Target, an AMMECR1 domain-containing protein from Actinomycetes: MIPSRSAVDVVVEPADGAALVHLAAAVVQARLAGRPVPEETPGRAVLALPGASFVTLEAAGRLRGCIGTIEAARPLYLDVIRNAERAMRDPRLPPVEAAEWPALDIKVAVLTPGGPIPAGSRAAFVAALRPGVDGVLITDGQRRATFLPAVWAKMTDPERFVDALLAKGGWPPGDWPTGLTASTYTTAEYRDPAPRDPL

Starting nanobody (VHH), numbered sequentially rather than by an antibody scheme: QVQLVESGGGLVQPGGSLRLSCAASGFTLSDYLMTWVRQAPGKGPEWIATIDEGGSTEYADSTKGRFTISRDNAKNTLYLQMTSLKPEDTALYYCARFLSFDKSPDDGPYRGPGTQVTVSS

Structure prediction before any mutation:
């Protein structure tokens, strides 16, 4: 079983994570203020390696957007910029407004592939999951679905977690999908919390 | 297979009305948070309205009072009733499906291809 498209493990130290979440905040600030987004290449080499990230925006404990990348497709810092812009206008949620900036909590999660896990049967798949730890990606070549590790807080029972994941991807209930493959990932999170100075 | 298919768009005069439909297959619509989103040419997506699993609704300020989101669980169909249409409402309108607790990006056909609404005299 081959790991995700990029097998490069980005080693992100605390200062790298801080730089990424500060970048996400600068992108959001620039967009809300009507100013150009920062475009300079980072001085920290690891941020230019291929990587996958999620950007989460919250205001007063309420989710305002969460957009991310499962498989590394671009340099990590460009992935954060892209996801920060998209998280402001997450189509599932009301768009972030400039008035919310002082209360906006910003989080960047960097994904680390955990590798393939057994998916030939429900029993093998369920047994391989670590509740509260694993993000999970499944695919049969035509359909795919993923849950971030945070979903375990709502789906603590692995059997329910698996049922919900299959339903999300559109697999019918009943027989275990033919040709299903699965992999896990973990996340490292970096936060830039409110309060903020006015725009 | 999960599918969302929008219909009901078209050309309408300012002040007119349209009802958009989003037919869902491969899942039970009322188990999900459902949204309408629009995208005008050359612009980013704009959230319009949401109906949650329990039927509670929320609307963008730009369309509040003019647009109504609803669903018919027996037909597994989501609706957007639009009234008092303005040229600014011209856009591709599509529906999207989400789990309210799931923050992951859409890796599959969790949105439809959209239906065009054009408001012009």
């Amino acid at each position: 079983m081959i790991p995700s498209r990029s097998a490069v493990d980005v080693v992100v130290e605390p200062a790298d994570g801080a730089a990424l979440v500060h970048l996400a905040a600068a992108v959001v600030q620039a967009r809300l203020a009507g100013r150009p987004v920062p475009e300079e290449t980072p001085g920290r080499a690891v941020l230019a390696l291929p990587g996958a990230s999620f950007v989460t925006l919250e205001a007063a404990g309420r989710l305002r957007g969460c957009i991310g990348t499962i498989e590394a497709a671009r340099p990590l810092y460009l992935d954060v910029i892209r996801n920060a812009e998209r998280a402001m206008r997450d189509p599932r949620l009301p768009p972030v407004e400039a008035a919310e900036w002082p209360a906006l909590d910003i989080k960047v999660a960097v994904l680390t592939p955990g590798g393939p896990i057994p998916a030939g049967s429900r029993a093998a798949f369920v047994a391989a999951l670590r509740p509260g730890v694993d993000g999970v990606l499944i695919t049969d070549g035509q359909r795919r679905a993923t849950f971030l590790p945070a979903v375990w807080a709502k789906m603590t029972d692995p059997e329910r977690f698996v049922d919900a994941l299959l339903a999300k991807g559109g697999w019918p209930p009943g027989d275990w999908p033919t040709g299903l493959t699965a992999s896990t990932y973990t996340t490292a999170e970096y936060r830039d919390p409110a309060p903020r100075d006015p725009l | 297979q999960v599918q969302l298919v929008e219909s009901g768009g078209g050309l309408v005069q300012p002040g007119g009305s349209l009802r958009l439909s989003c037919a869902a297959s491969g899942f039970t619509l009322s188990d999900y948070l459902m949204t309408w989103v629009r995208q005008a040419p050359g612009k980013g997506p704009e959230w319009i309205a949401t109906i949650d699993e329990g039927g509670s609704t929320e609307y963008a300020d730009s369309t509040k009072g003019r647009f109504t989101i609803s669903r018919d669980n027996a037909k597994n169909t989501l609706y957007l009733q639009m009234t008092s249409l303005k040229p600014e409402d011209t856009a591709l309108y599509y529906c999207a499906r989400f789990l309210s607790f799931d923050k992951s990006p859409d890796d599959g056909p969790y949105r439809g291809p959209g239906t065009q609404v054009t408001v012009s005299s």

All structures and binding effects described here are computed predictions, not measurements.

## Variant 1

With p.Asp102Trp and p.Lys103Tyr introduced into the binder's CDR3, predicted affinity falls. Two charged side chains become aromatic, but neither design has a reliable pose whose contacts could explain the decline. The starting design remains the parent, meaning the best design so far, on which each variant is built.

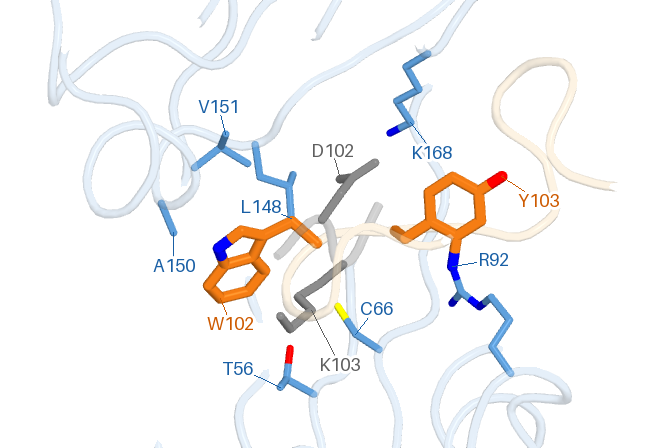
Binder replacements p.Asp102Trp and p.Lys103Tyr (old side chains gray, new orange), with target residues including Arg92, Val151 and Lys168 (blue). Dashes in these pictures mark polar contacts in a single prediction; the description keeps to bonds found in a majority of the models.

## Variant 2

p.Lys103Arg with p.Pro105Gly: a worse binder, by prediction. These CDR3 replacements keep a positive charge and exchange rigid proline for flexible glycine. A looser loop may be unfavorable, although no dependable contacts support that inference.

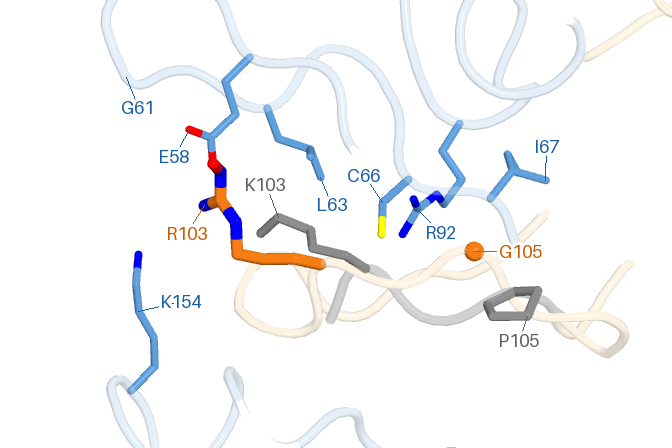
p.Lys103Arg and p.Pro105Gly, with target Glu58, Leu63 and Arg92.

## Variant 3

Combining p.Ser100Thr and p.Phe101Ile probably impairs predicted binding. CDR3 gains two β-branched side chains and loses an aromatic ring. Its placement on the target stays uncertain, so the cause is unresolved.

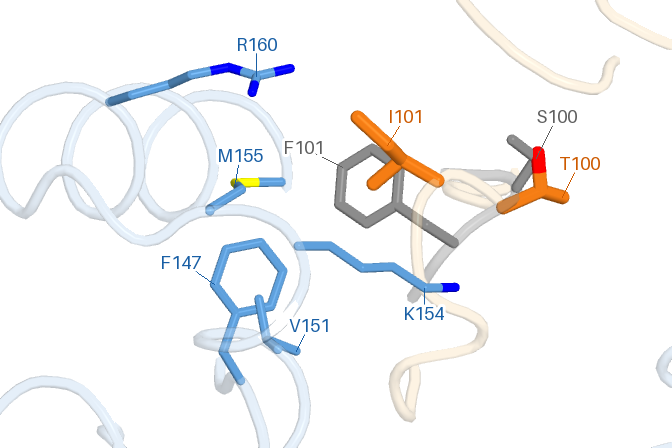
p.Ser100Thr and p.Phe101Ile, with target Phe147, Val151 and Met155.

## Variant 4

The binder carrying p.Thr50Val and p.Arg97Tyr underperforms the parent in modelled binding. CDR2 loses a hydroxyl, while the base of CDR3 trades a positive charge for a phenol ring. Neither change can be tied to a particular contact.

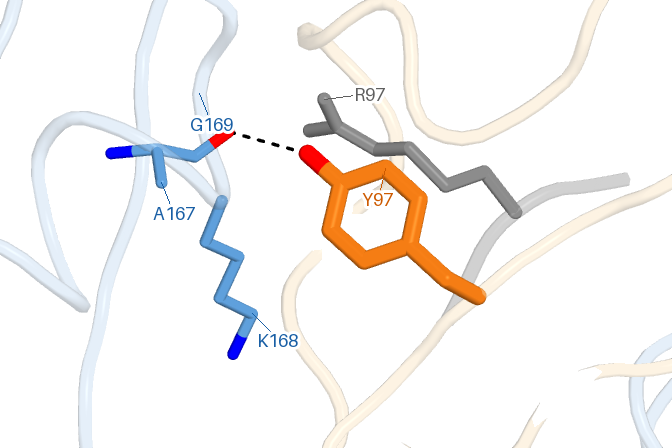
p.Arg97Tyr, with target Ala167, Lys168 and Gly169.

## Variant 5

The p.Leu99Gly and p.Ser104Arg variant looks like a worse binder than the parent in the predictions. CDR3 gives up a hydrophobic side chain and gains a long, charged one, without settling into a defined binding mode.

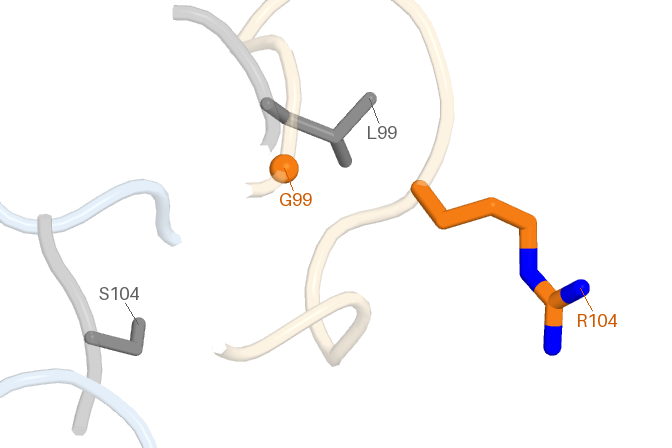
p.Leu99Gly and p.Ser104Arg, with the parent overlaid on the variant's pose and no target residue close enough to draw.

## Variant 6

The pair p.Leu99Val and p.Asp107Tyr, compared with the parent, is predicted to reduce affinity. One CDR3 side chain shortens, and an acidic one becomes aromatic. The complex is too uncertain to show which matters.

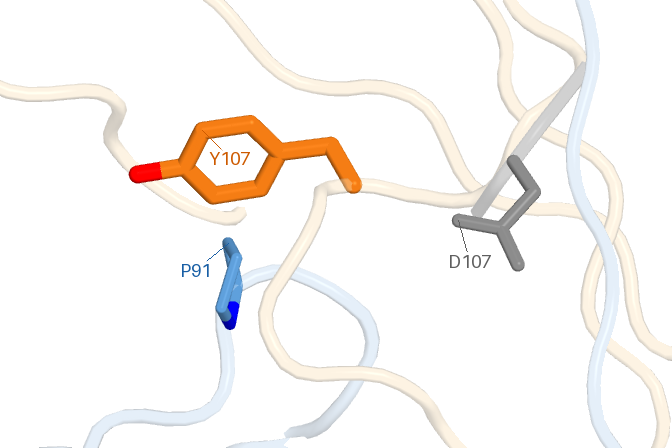
p.Asp107Tyr and target Pro91, with the parent overlaid on the variant's pose.

## Variant 7

With p.Thr35Met in CDR1 and p.Lys103Thr in CDR3, computed affinity drops. The first adds nonpolar bulk, and the second replaces a long cation with a short polar group. No trustworthy contacts account for the result.

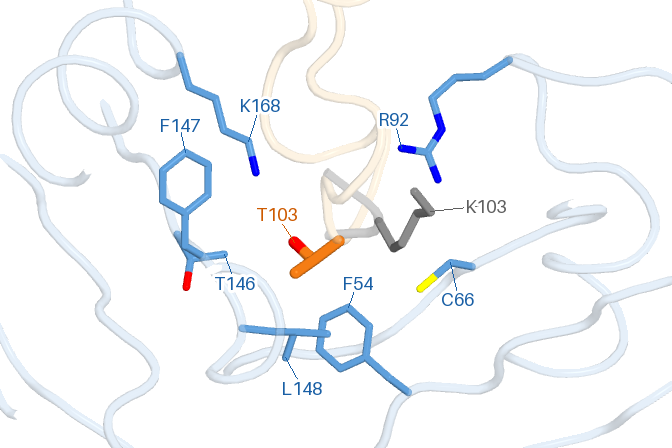
p.Lys103Thr, with target Phe54, Cys66 and Arg92.

## Variant 8

p.Phe98Trp, p.Pro105Ile and p.Asp107Glu together: weaker predicted binding. All three CDR3 side chains grow, and the pose remains unsettled. As in variant 2, losing proline may relax a useful loop constraint, but neither variant isolates that change.

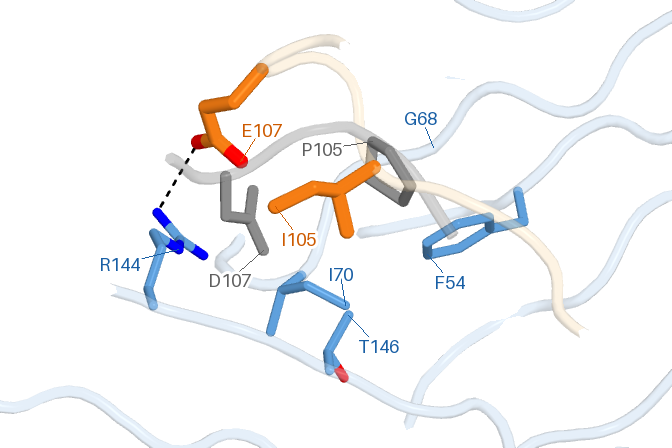
p.Pro105Ile and p.Asp107Glu, with target Phe54, Ile70 and Arg144.

## Variant 9

The combination of p.Glu58Ile, p.Asp102Thr and p.Asp107Glu probably weakens binding, according to the prediction. It removes one negative charge each from CDR2 and CDR3 and lengthens another acidic CDR3 side chain. No clear interface emerges to explain the effect.

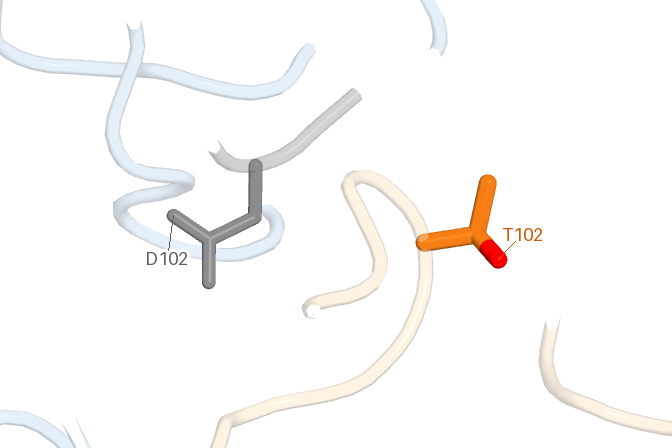
p.Asp102Thr, with the parent overlaid on the variant's pose and no target residue within drawing range.

## Variant 10

Carrying p.Thr50Glu, p.Lys103Trp and p.Ser104Trp, the binder trails the parent in predicted affinity. CDR2 gains an acid and CDR3 two adjacent indole rings. Despite the added surface available for packing, the binder still lacks a convincing placement.

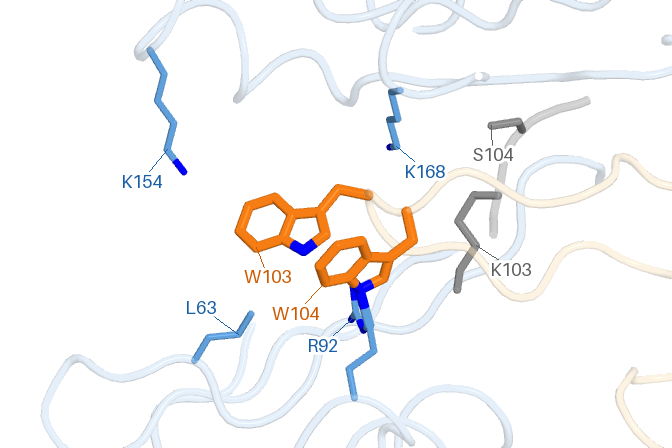
p.Lys103Trp and p.Ser104Trp, with target Leu63, Arg92 and Lys168 and the parent overlaid on the variant's pose.

## Variant 11

The p.Phe98Asp and p.Tyr110Trp variant is modelled as a poorer binder than the parent. One end of CDR3 exchanges a ring for a carboxylate, and the other receives a larger ring. Their contacts cannot be assigned reliably.

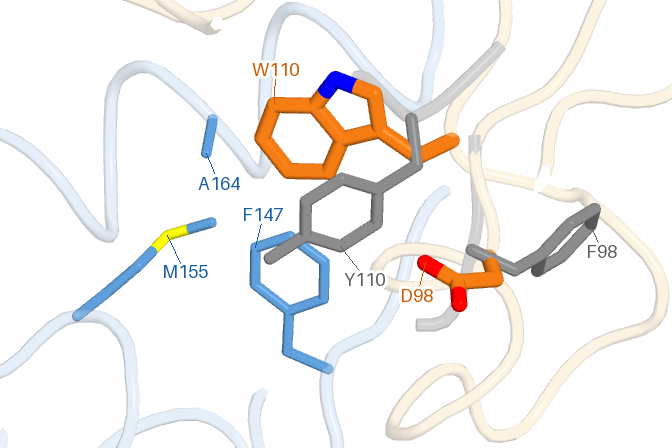
p.Phe98Asp and p.Tyr110Trp, with target Phe147, Met155 and Ala164 and the parent overlaid on the variant's pose.

## Variant 12

Relative to the parent, p.Thr35Asn with p.Tyr110Arg is predicted to lower affinity. An amide enters CDR1, and a positive charge replaces a ring at the end of CDR3. The uncertain pose offers no explanation, and the starting design is still the parent.

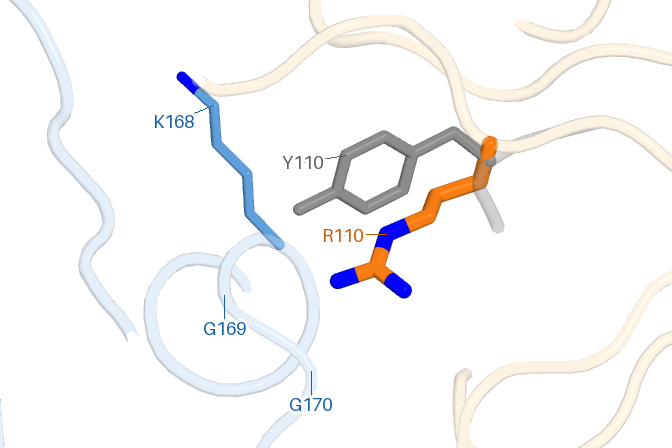
p.Tyr110Arg, with target Lys168, Gly169 and Gly170 and the parent overlaid on the variant's pose.

## Variant 13

With p.Tyr32Phe, p.Leu99Phe and p.Lys103Phe introduced, predicted affinity rises. Unlike the parent, this variant adopts a credible pose. In CDR3, Phe99 rests against target Phe147 and the helical residues Ala164 and Lys168, while binder Phe103 lies against target Leu63 and Arg92. Phe32, in CDR1, makes no consistent contact.

The CDR3 rings plausibly suit these patches because the long stems of lysine and arginine extend the nonpolar surface of their neighbors. No single replacement can take the credit, however, and a ring at position 103 does not guarantee a gain, as variants 1 and 10 show. All three replacements are carried forward.

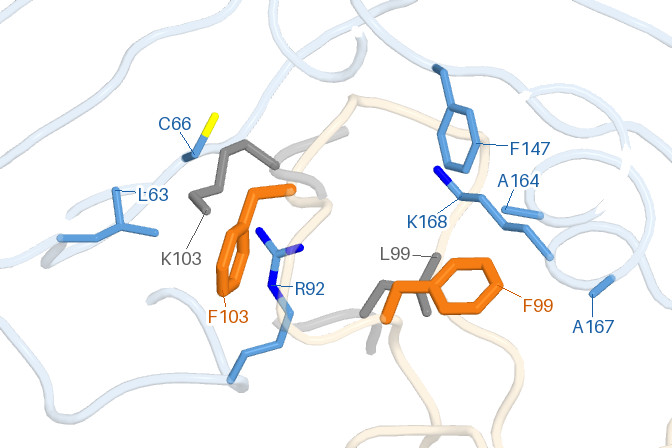
p.Leu99Phe and p.Lys103Phe, with target Leu63, Arg92, Phe147, Ala164 and Lys168.

## Variant 14

p.Phe32Glu, p.Glu58Phe and p.Arg97Trp: a far worse binder, by prediction. In the parent, CDR3 Arg97 hydrogen-bonds to the backbone of target Ala167 and Lys168, CDR2 Glu58 only grazes target Pro94, and CDR1 Phe32 has no stable partner. The variant no longer has a defined pose.

Loss of Arg97 is a plausible cause, since tryptophan cannot reproduce arginine's array of donors for backbone carbonyls. The other replacements may also contribute, and none is kept.

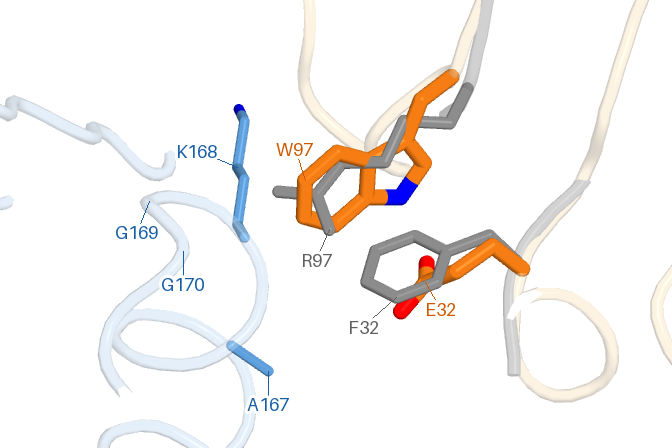
p.Arg97Trp and p.Phe32Glu overlaid on the parent's pose, with target Ala167, Lys168, Gly169 and Gly170.

## Variant 15

Pairing p.Met34Leu with p.Phe98Tyr probably improves modelled binding. CDR3 residue 98 packs against target Arg92 with either ring, and CDR1 residue 34 has no persistent target contact in either form. Elsewhere, binder Tyr110 loses its packing and backbone hydrogen bond with target Gly169.

These contacts do not explain the gain. The added hydroxyl may suit the polar surroundings of the arginine, or leucine may support the loops from within. Both replacements pass into the new parent.

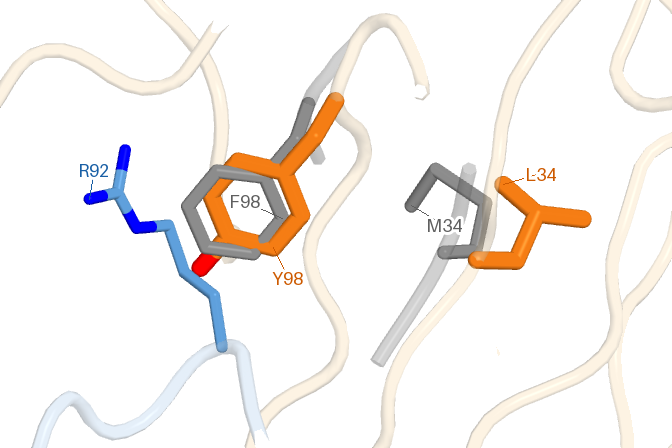
p.Met34Leu and p.Phe98Tyr, with target Arg92.

## Variant 16

The binder carrying p.Phe99Gln and p.Tyr110His in CDR3 outperforms the parent in predicted binding. Gln99 preserves the packing against target Phe147 and Lys168, and it hydrogen-bonds to the backbone of target Ala164, a residue the phenylalanine only packs against. Binder residue 110 has no steady contact before or after. Binder Pro105 gains packing against target Ile70, while binder Glu58 loses a salt bridge to target Arg62.

Glutamine may fit because its methylenes provide packing while its amide reaches the helix backbone, although its effect is not separated from that of His110. Both replacements are retained.

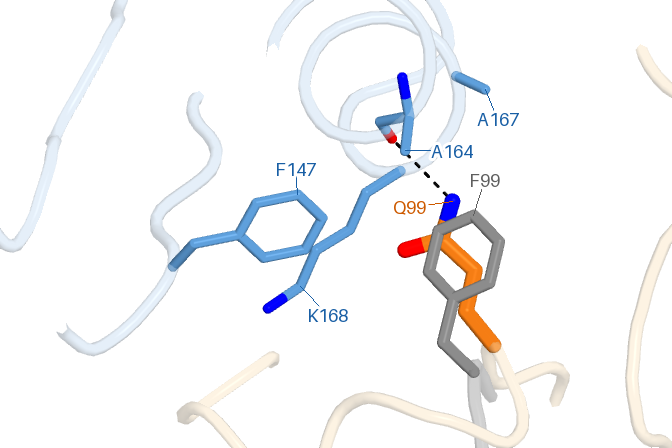
p.Phe99Gln, with target Phe147, Ala164, Ala167 and Lys168.

## Variant 17

The p.Phe32Tyr and p.Tyr98Phe variant looks like a weaker binder than the parent in the computed comparison. Both positions revert to their starting residues with their contacts intact: CDR1 residue 32 brushes target Ala167, and CDR3 residue 98 lies against target Arg92. Binder Asp102 gains packing against target Lys168, but binder Arg97 loses its hydrogen bond to that residue's backbone.

The lost bond may underlie the decline. The result is consistent with a preference for Phe32, Tyr98 or both, and the parent is unchanged.

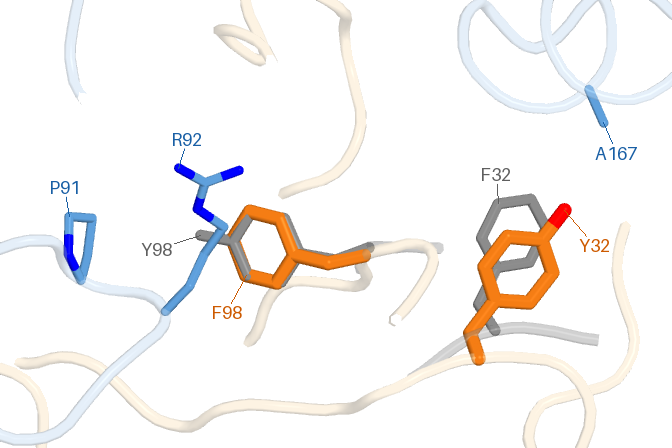
p.Phe32Tyr and p.Tyr98Phe, with target Pro91, Arg92 and Ala167.

## Variant 18

The CDR3 pair p.Asp102Val and p.His110Trp, compared with the parent, is predicted to reduce affinity sharply. In the parent, Asp102 forms a salt bridge with target Lys168 and packs against target Phe147 and Val151, whereas binder His110 has no regular partner. The variant cannot be placed reliably on the target.

Valine cannot maintain the charge pair, which may explain the loss, but a bulky residue 110 could also disturb the loop. Earlier variants that remove Asp102 or introduce Trp110 likewise fare worse, always alongside other changes. Neither replacement is kept.

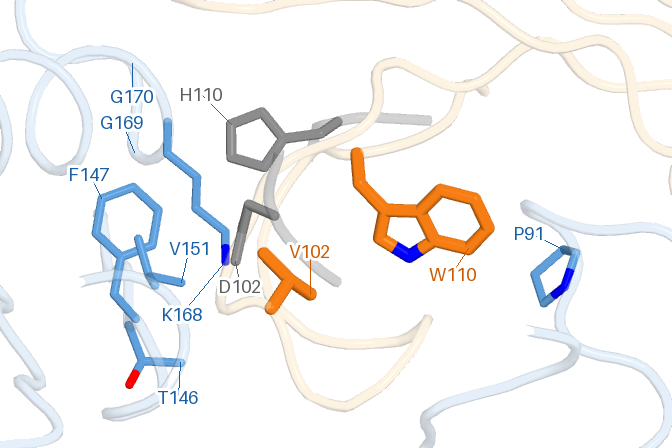
p.Asp102Val and p.His110Trp overlaid on the parent's pose, with target Phe147, Val151 and Lys168.

## Final design and target preferences

Variant 16 is the best design overall, with far better predicted binding than the start and a moderately confident interface. It carries p.Tyr32Phe, p.Met34Leu, p.Phe98Tyr, p.Leu99Gln, p.Lys103Phe and p.Tyr110His.

Final sequence: QVQLVESGGGLVQPGGSLRLSCAASGFTLSDFLLTWVRQAPGKGPEWIATIDEGGSTEYADSTKGRFTISRDNAKNTLYLQMTSLKPEDTALYYCARYQSFDFSPDDGPHRGPGTQVTVSS

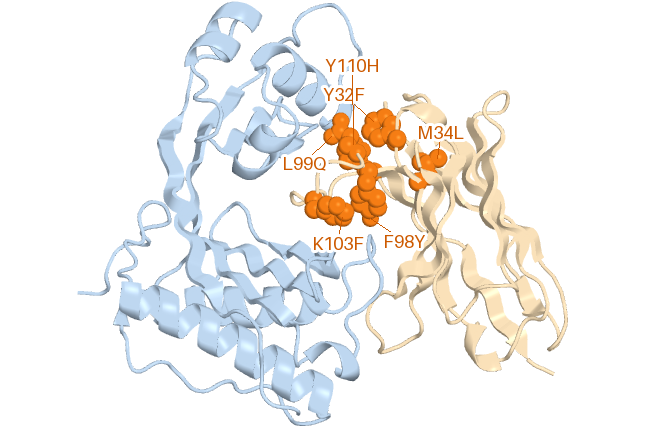
The final complex, with the target pale blue, the binder pale orange and side chains that differ from the start as orange spheres.

The predictions favor a CDR3 that combines polar anchors with nonpolar packing. Along the target helix bearing Ala164, Ala167 and Lys168, they favor hydrogen-bond donors at binder positions 97 and 99 (arginine and glutamine) and an acid at 102. Beside these, binder Phe101 covers a largely hydrophobic patch that includes target Phe147, Val151 and Met155. Compact residues follow in the loop: Ser104 hydrogen-bonds to the backbone of target Leu148, and binder Pro105 fits against target Phe54, Ile70 and Thr146.

Around target Arg92, the favored binder residues are aromatic: Tyr98, Phe103 and framework Trp47. Phe103 also reaches target Leu63, Cys66 and Leu93, while framework Val37 and Pro45 meet target Pro91.

The predictions argue most strongly against combinations that put hydrophobic residues in place of binder Arg97 or Asp102. They also give no support to replacing Phe101, Ser104 or Pro105, or to adding tryptophan to CDR3. Because every variant changes several residues, each of these preferences remains an inference.